# Design review of a minibinder against a Dothideomycetes thioredoxin domain-containing protein

The target was a thioredoxin domain-containing protein from Dothideomycetes.

Target sequence: MLRPTISLFRVLGKPIPTTSTHRAFSLFPSSARSHQNRIFDPVRQPNDLHTLTLLNAADNRTLITFWTASWCQTCQTIKPLIRKLIEEEKVGEQEGGLGFVEVLMDSTLLEDLPIRYRISSMPTLLAFSRQEAQFDTRLTRPEEMRNKDFLREWLVKEAQRGGRKGGGGGSMFGAKDDPEEKK

Starting binder sequence: DRKEEIRAQIHLMFATAFLADFIEKNDVTPEQAEEMARRAAEIFEESLRRGLTAREMVPRMRAAFERILQ

Predicted complex (target, then binder):
Amino acid sequence: MLRPTISLFRVLGKPIPTTSTHRAFSLFPSSARSHQNRIFDPVRQPNDLHTLTLLNAADNRTLITFWTASWCQTCQTIKPLIRKLIEEEKVGEQEGGLGFVEVLMDSTLLEDLPIRYRISSMPTLLAFSRQEAQFDTRLTRPEEMRNKDFLREWLVKEAQRGGRKGGGGGSMFGAKDDPEEKK
Amino acid sequence: DRKEEIRAQIHLMFATAFLADFIEKNDVTPEQAEEMARRAAEIFEESLRRGLTAREMVPRMRAAFERILQ
């Protein structure tokens, strides 16, 4: 088990301090978390994905998974567009934030992960919210993924699944305060 | 059983995606595209029959498509 350190570092992504000084200055002291988008190192094995779904669920952040292979030129055309929307244009940060990760389907360690998540075409965009795959909004048509306006709207809608901590519906009822949070 | 069906789905997905990607990247004629589709189907079925992985199938398709493109 002496290799896990490198894998964990890759899976968790290199942490960049998450908040800009302007955002921390403006509204919430230390208790508020930024809805900052995050880009993670690619998934090469099933545990990589499981770890990322847990990490993003803990922050109530929607995880966007992009299912690719090294020989997929269509994927290489679409990937820069998605990364620009998430990283540069910060799409989703006003709604709940987005995590983004590639899943490398031609990895020798991936096992049956595509089967488990019913990936039937490449490229595929599939969101996870609170560890659950969102099959009803999965994107499988490349023409939609190439359409910047369509993709931006899709990313906003997926990010809207998240953005609140500790909560099912009505989570702002005071009755479920701090002591229950530790369970 | 279901494991065989799922395995075939992964092979089919790789074959279909590779064919579509190859055709888009390489200005192929309609006749070449039709022949590539036939070869893809043959290689897909043989790969399942031989127990090849979907990853092992892709280089075989690439070689066949490159021959057709010449």

All structures and effects on binding were computed, and none was measured in an experiment.

## Trial 1: V58F

With V58F, predicted binding deteriorated sharply relative to the starting design, which remained the current lead. Val58, on the binder's third helix, had rested against the target's Trp71. With phenylalanine there, the binder could not be placed reliably, perhaps because the ring was too large for the space.

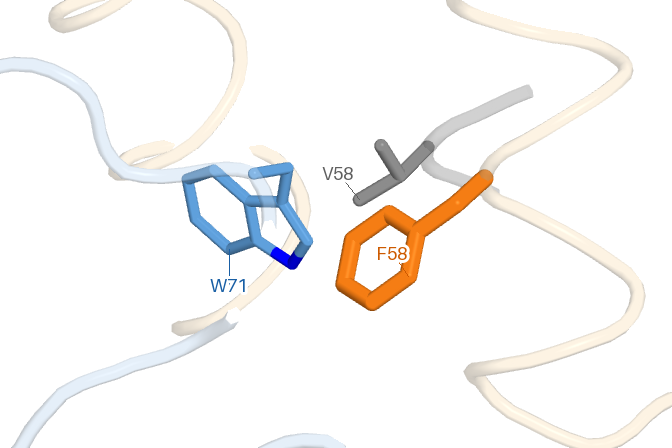
V58F beside target Trp71, with the old side chain in gray, the new one in orange and target residues in blue. Dashes in these pictures mark polar contacts in a single prediction; the text counts only contacts that most of the models share.

## Trial 2: R55E

R55E gave a worse predicted binder and was dropped. Arg55, also on the third helix, had hydrogen-bonded to the backbone of target Asp106, whereas the variant's position was uncertain. Glutamate cannot donate such a bond and brings negative charge toward an aspartate; either could have contributed.

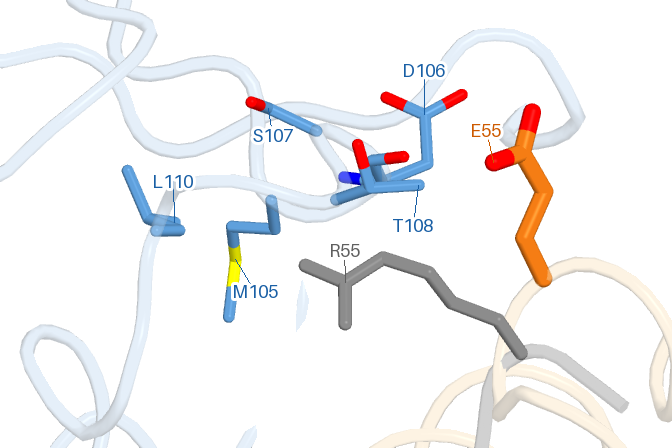
R55E with target Met105, Asp106, Ser107 and Thr108.

## Trial 3: M13Q

Modelled binding strength for M13Q was far lower than for the current lead. Met13, on the binder's first helix, had lain against target Met105, Ser120 and Ser121. No dependable complex emerged with glutamine, which suggested that a polar amide suited this spot poorly despite its similar length.

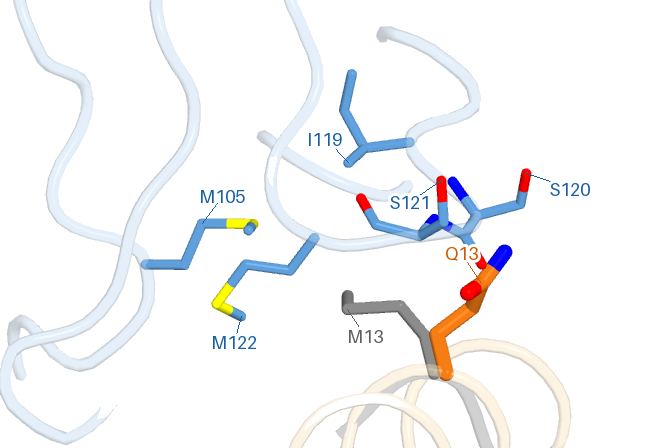
M13Q laid onto the earlier design's pose, near target Met105, Ser120 and Ser121.

## Trial 4: F14I

F14I was predicted to be detrimental and was set aside. The binder's Phe14 had contacted a hydrophobic patch formed by target Trp71, Met105 and Met122. The variant had no well-defined placement, and the shorter, branched isoleucine probably could not cover the patch as the flat ring had.

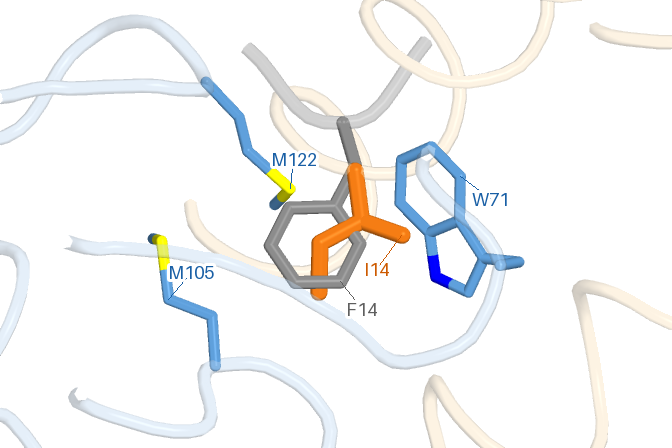
F14I with target Trp71, Met105 and Met122.

## Trial 5: D21P

Much weaker binding was computed for D21P. The binder's Asp21 had hydrogen-bonded to the backbone of target Gln73 and Thr74 and to the Thr74 side chain. Proline left the binding mode unresolved, plausibly because its side chain cannot make those bonds and it tends to disrupt a helix. The starting design stayed in place.

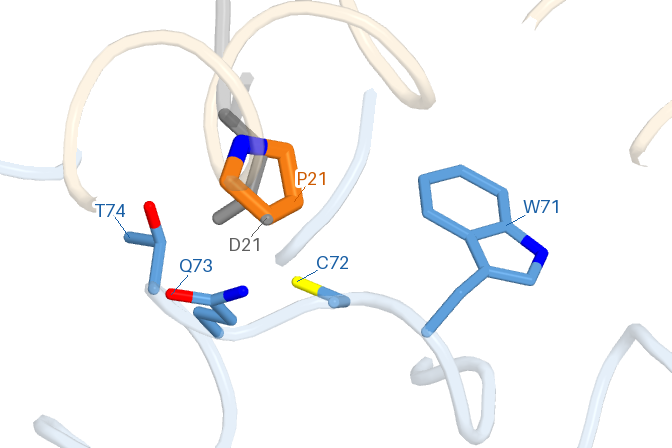
D21P laid onto the earlier design's pose, near target Cys72, Gln73 and Thr74.

## Trial 6: A17S

With A17S, predicted binding improved, and the variant became the current lead. The binder's Ala17 had touched target Trp71; serine kept that contact and added a hydrogen bond to the backbone of target Met122. Binder Arg55 also came against target Thr108. The likely benefit was a hydroxyl that could pair with the loop backbone while adding little bulk.

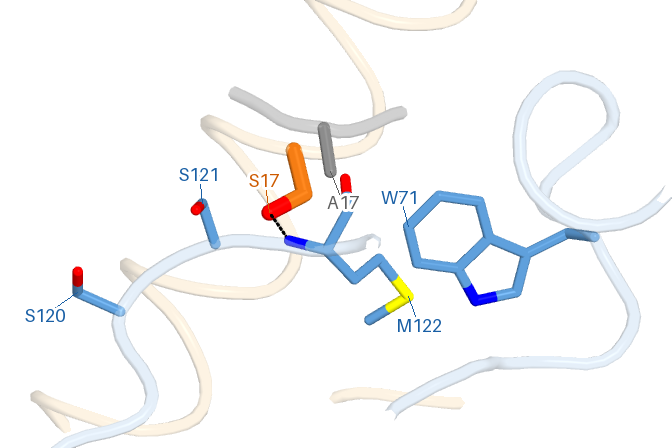
A17S with target Trp71, Ser121 and Met122.

## Trial 7: R62I

R62I made a far worse predicted binder than the current lead and was rejected. Arg62, on the binder's third helix, had only grazed target Trp71, yet the isoleucine variant could not be positioned with confidence. So marginal a contact did not explain the size of the loss.

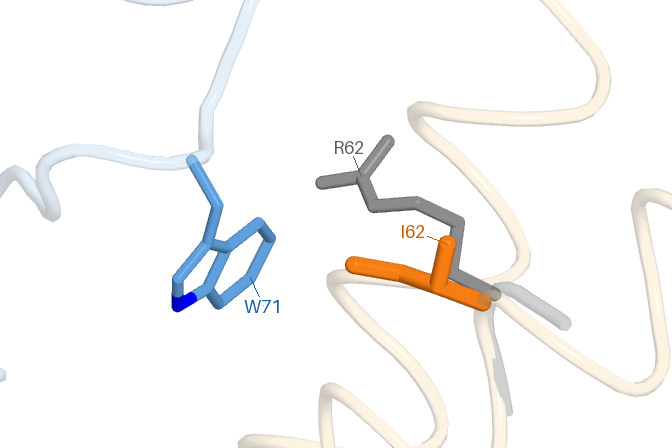
R62I beside target Trp71.

## Trial 8: K25N

Predicted binding strength for K25N was far higher than for the current lead, and the edit was carried forward with A17S. The binder's Lys25 had leaned on target Gln73 and hydrogen-bonded to Thr77. Asparagine stayed against Gln73 but bonded to Thr74 instead. Elsewhere, binder Met13 gained contact with target Pro114, and binder Glu24 lost a hydrogen bond to Thr74. A short amide may have fitted this end of the target helix with less loss of freedom than a long, flexible lysine.

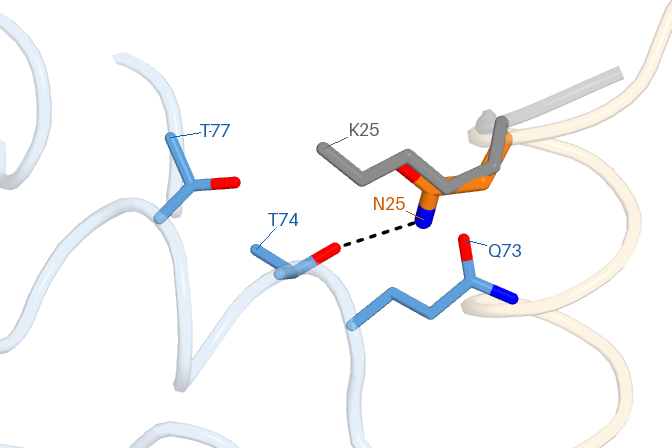
K25N with target Gln73, Thr74 and Thr77.

## Trial 9: D21N

The predicted effect of D21N was detrimental, so the binder kept Asp21. Asparagine preserved the contact with target Cys72 and the hydrogen bonds to the Gln73 backbone and Thr74 side chain. It lost the bond to the Thr74 backbone and the packing against Gln73. A carboxylate accepts hydrogen bonds at both oxygens, which probably matched these consecutive backbone NH groups better.

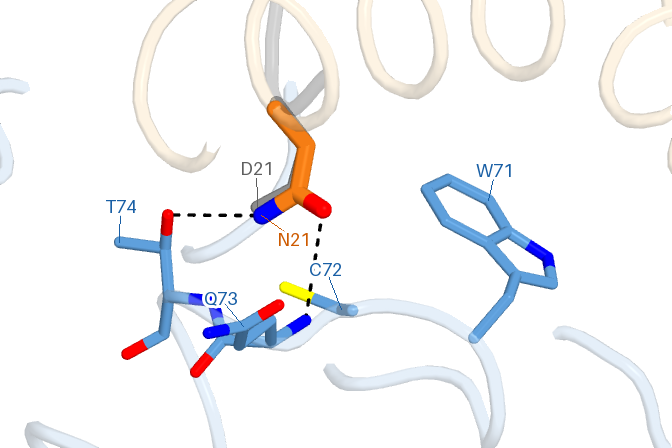
D21N with target Cys72, Gln73 and Thr74.

## Trial 10: R62K

Essentially unaltered binding was computed for R62K, which was not adopted. The binder's Arg62 had brushed target Trp71, while lysine made no consistent contact. Taken with R62I, this suggested that a long, positively charged, helix-friendly residue mattered here more than direct contact.

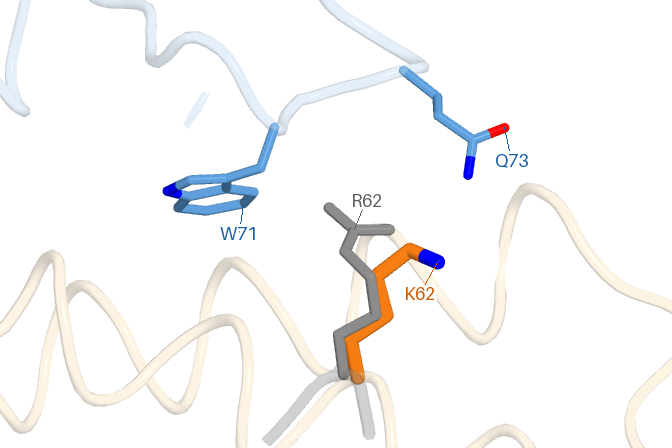
R62K with target Trp71 and Gln73.

## Trial 11: F18L

With F18L, predicted binding stayed about the same, and the current lead kept Phe18. Leucine met target Trp71 as phenylalanine had, and binder Ser17 gained packing against target Met122. Position 18 apparently did not need an aromatic ring to supply its hydrophobic contact.

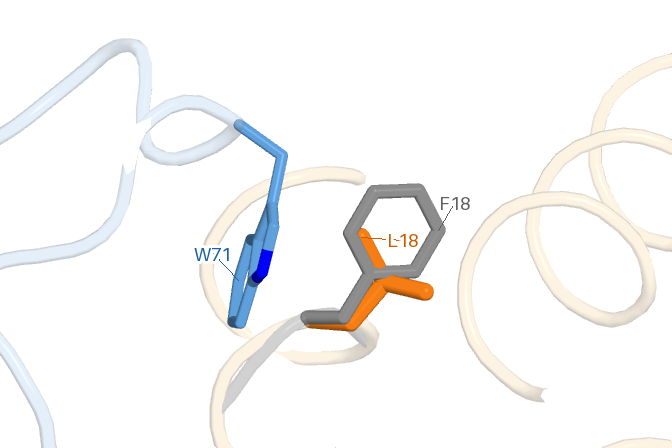
F18L beside target Trp71.

## Trial 12: M13I

M13I gave a better predicted binder and joined A17S/K25N in the current lead. The binder's Met13 had reached target Met105, Pro114 and Ser120. Isoleucine touched only Ser120, while binder Ser17 settled against target Met122. The contacts alone did not account for the gain. Given the result with glutamine, the site may have preferred a nonpolar side chain, with compact isoleucine fitting more snugly than methionine.

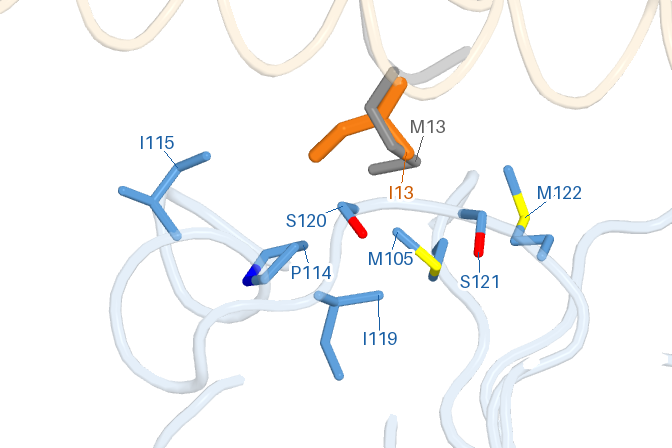
M13I with target Met105, Pro114, Ser120 and Met122.

## Trial 13: E24A

Modelled binding strength for E24A was roughly level with the current lead, which was retained. The binder's Glu24 had formed a salt bridge with target Arg146, whereas alanine merely skimmed Thr74. The bridge seemed to add little, as is common when water competes for charged groups.

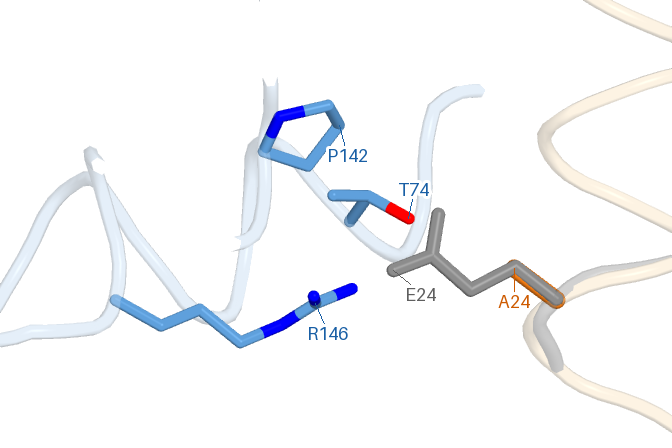
E24A with target Thr74, Pro142 and Arg146.

## Trial 14: D21P

D21P, now made on M13I/A17S/K25N, was predicted to be severely detrimental and was discarded. The binder's Asp21 had nestled against target Cys72 and Gln73 while hydrogen-bonding to Gln73 and Thr74, and proline again yielded no trustworthy complex. The accumulated edits evidently could not offset the missing bonds, the likely helix distortion, or both.

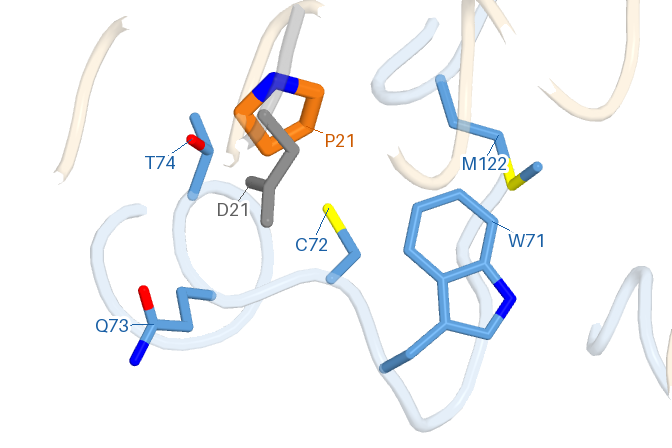
D21P laid onto the earlier design's pose, near target Trp71, Cys72, Gln73 and Thr74.

## Trial 15: I10D

Far weaker binding was computed for I10D, so the binder kept Ile10. Isoleucine had sat against target Ile115; aspartate lost that contact and scarcely reached Pro114. Binder Ile6 picked up contact with Ile115 without rescuing the variant. Placing a charge beside this nonpolar surface probably cost both packing and hydration.

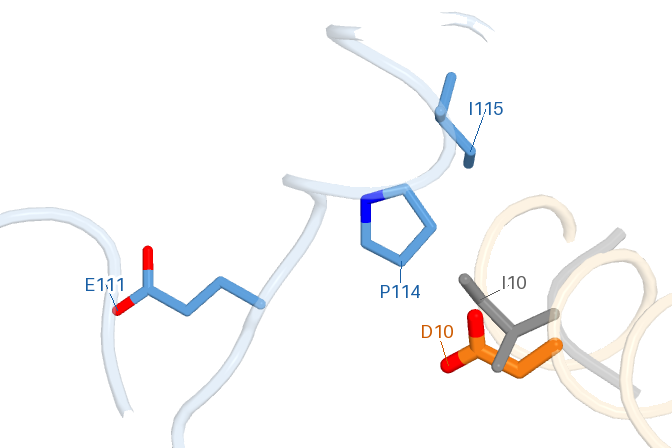
I10D with target Glu111, Pro114 and Ile115.

## Trial 16: V58I

With V58I, predicted binding was practically unchanged, and the current lead kept Val58. Both side chains rested on target Trp71. The position appeared to have room for a slightly larger aliphatic residue, though not for the phenylalanine tried earlier.

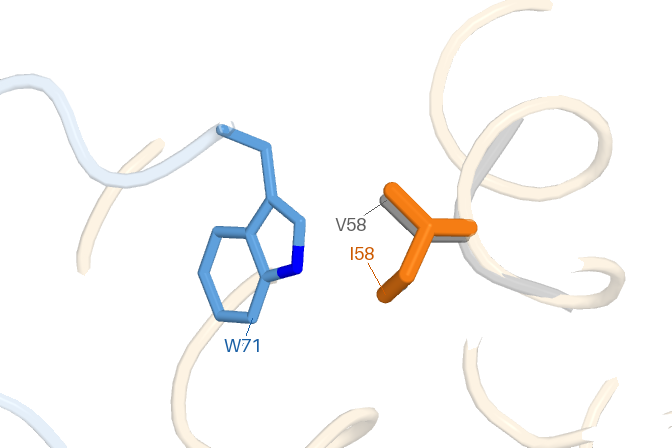
V58I beside target Trp71.

## Trial 17: S17F

S17F produced a worse predicted binder and was not kept. Phenylalanine spread across target Trp71, Met105 and Ile119 through Met122, but gave up serine's hydrogen bond to the Met122 backbone. Binder Ile13 also lost contact with target Ser120, and binder Phe14 with Met122. The ring probably won its broad contact by crowding its neighbors away from the target.

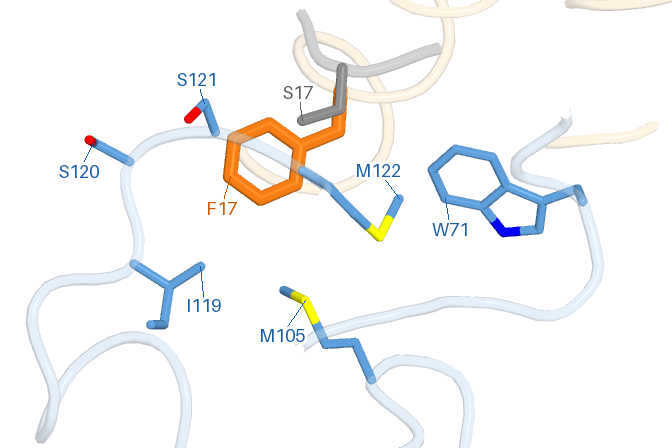
S17F with target Trp71, Met105, Ser120 and Met122.

## The final design

The best design was M13I/A17S/K25N. It was predicted to bind far better than the start, and its interface was modelled with confidence.

Final binder sequence: DRKEEIRAQIHLIFATSFLADFIENNDVTPEQAEEMARRAAEIFEESLRRGLTAREMVPRMRAAFERILQ

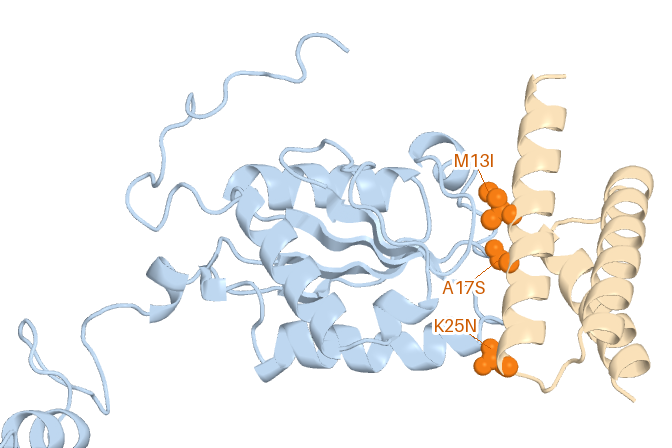
The final complex, with the target in pale blue, the binder in pale orange and the M13I/A17S/K25N side chains as orange spheres.

## What the target wants from a binder

The predictions favored a first helix that ran from hydrophobic packing into short polar side chains. At the nonpolar end, they favored binder Ile10 against target Ile115, Ile13 beside target Ser120, and the ring of Phe14 across target Trp71, Met105 and Met122. Further along, they favored a small hydroxyl at binder position 17 for the target's Met122 backbone, a carboxylate at 21 for the Gln73 and Thr74 backbone, and a short amide at 25 for Thr74.

On the binder's third helix, they favored Arg55 at the backbone of target Asp106, valine or isoleucine at 58 against target Trp71, and arginine or lysine at 62. The binder's positions 18 and 24 offered some latitude, accepting leucine and alanine respectively.

The predictions argued against aspartate at binder position 10, glutamine at 13, isoleucine at 14 or 62, phenylalanine at 17 or 58, charge reversal at 55, and asparagine or especially proline at 21. Wider contact did not by itself mean better predicted binding; close fit and hydrogen bonds to the target's backbone appeared to count for more.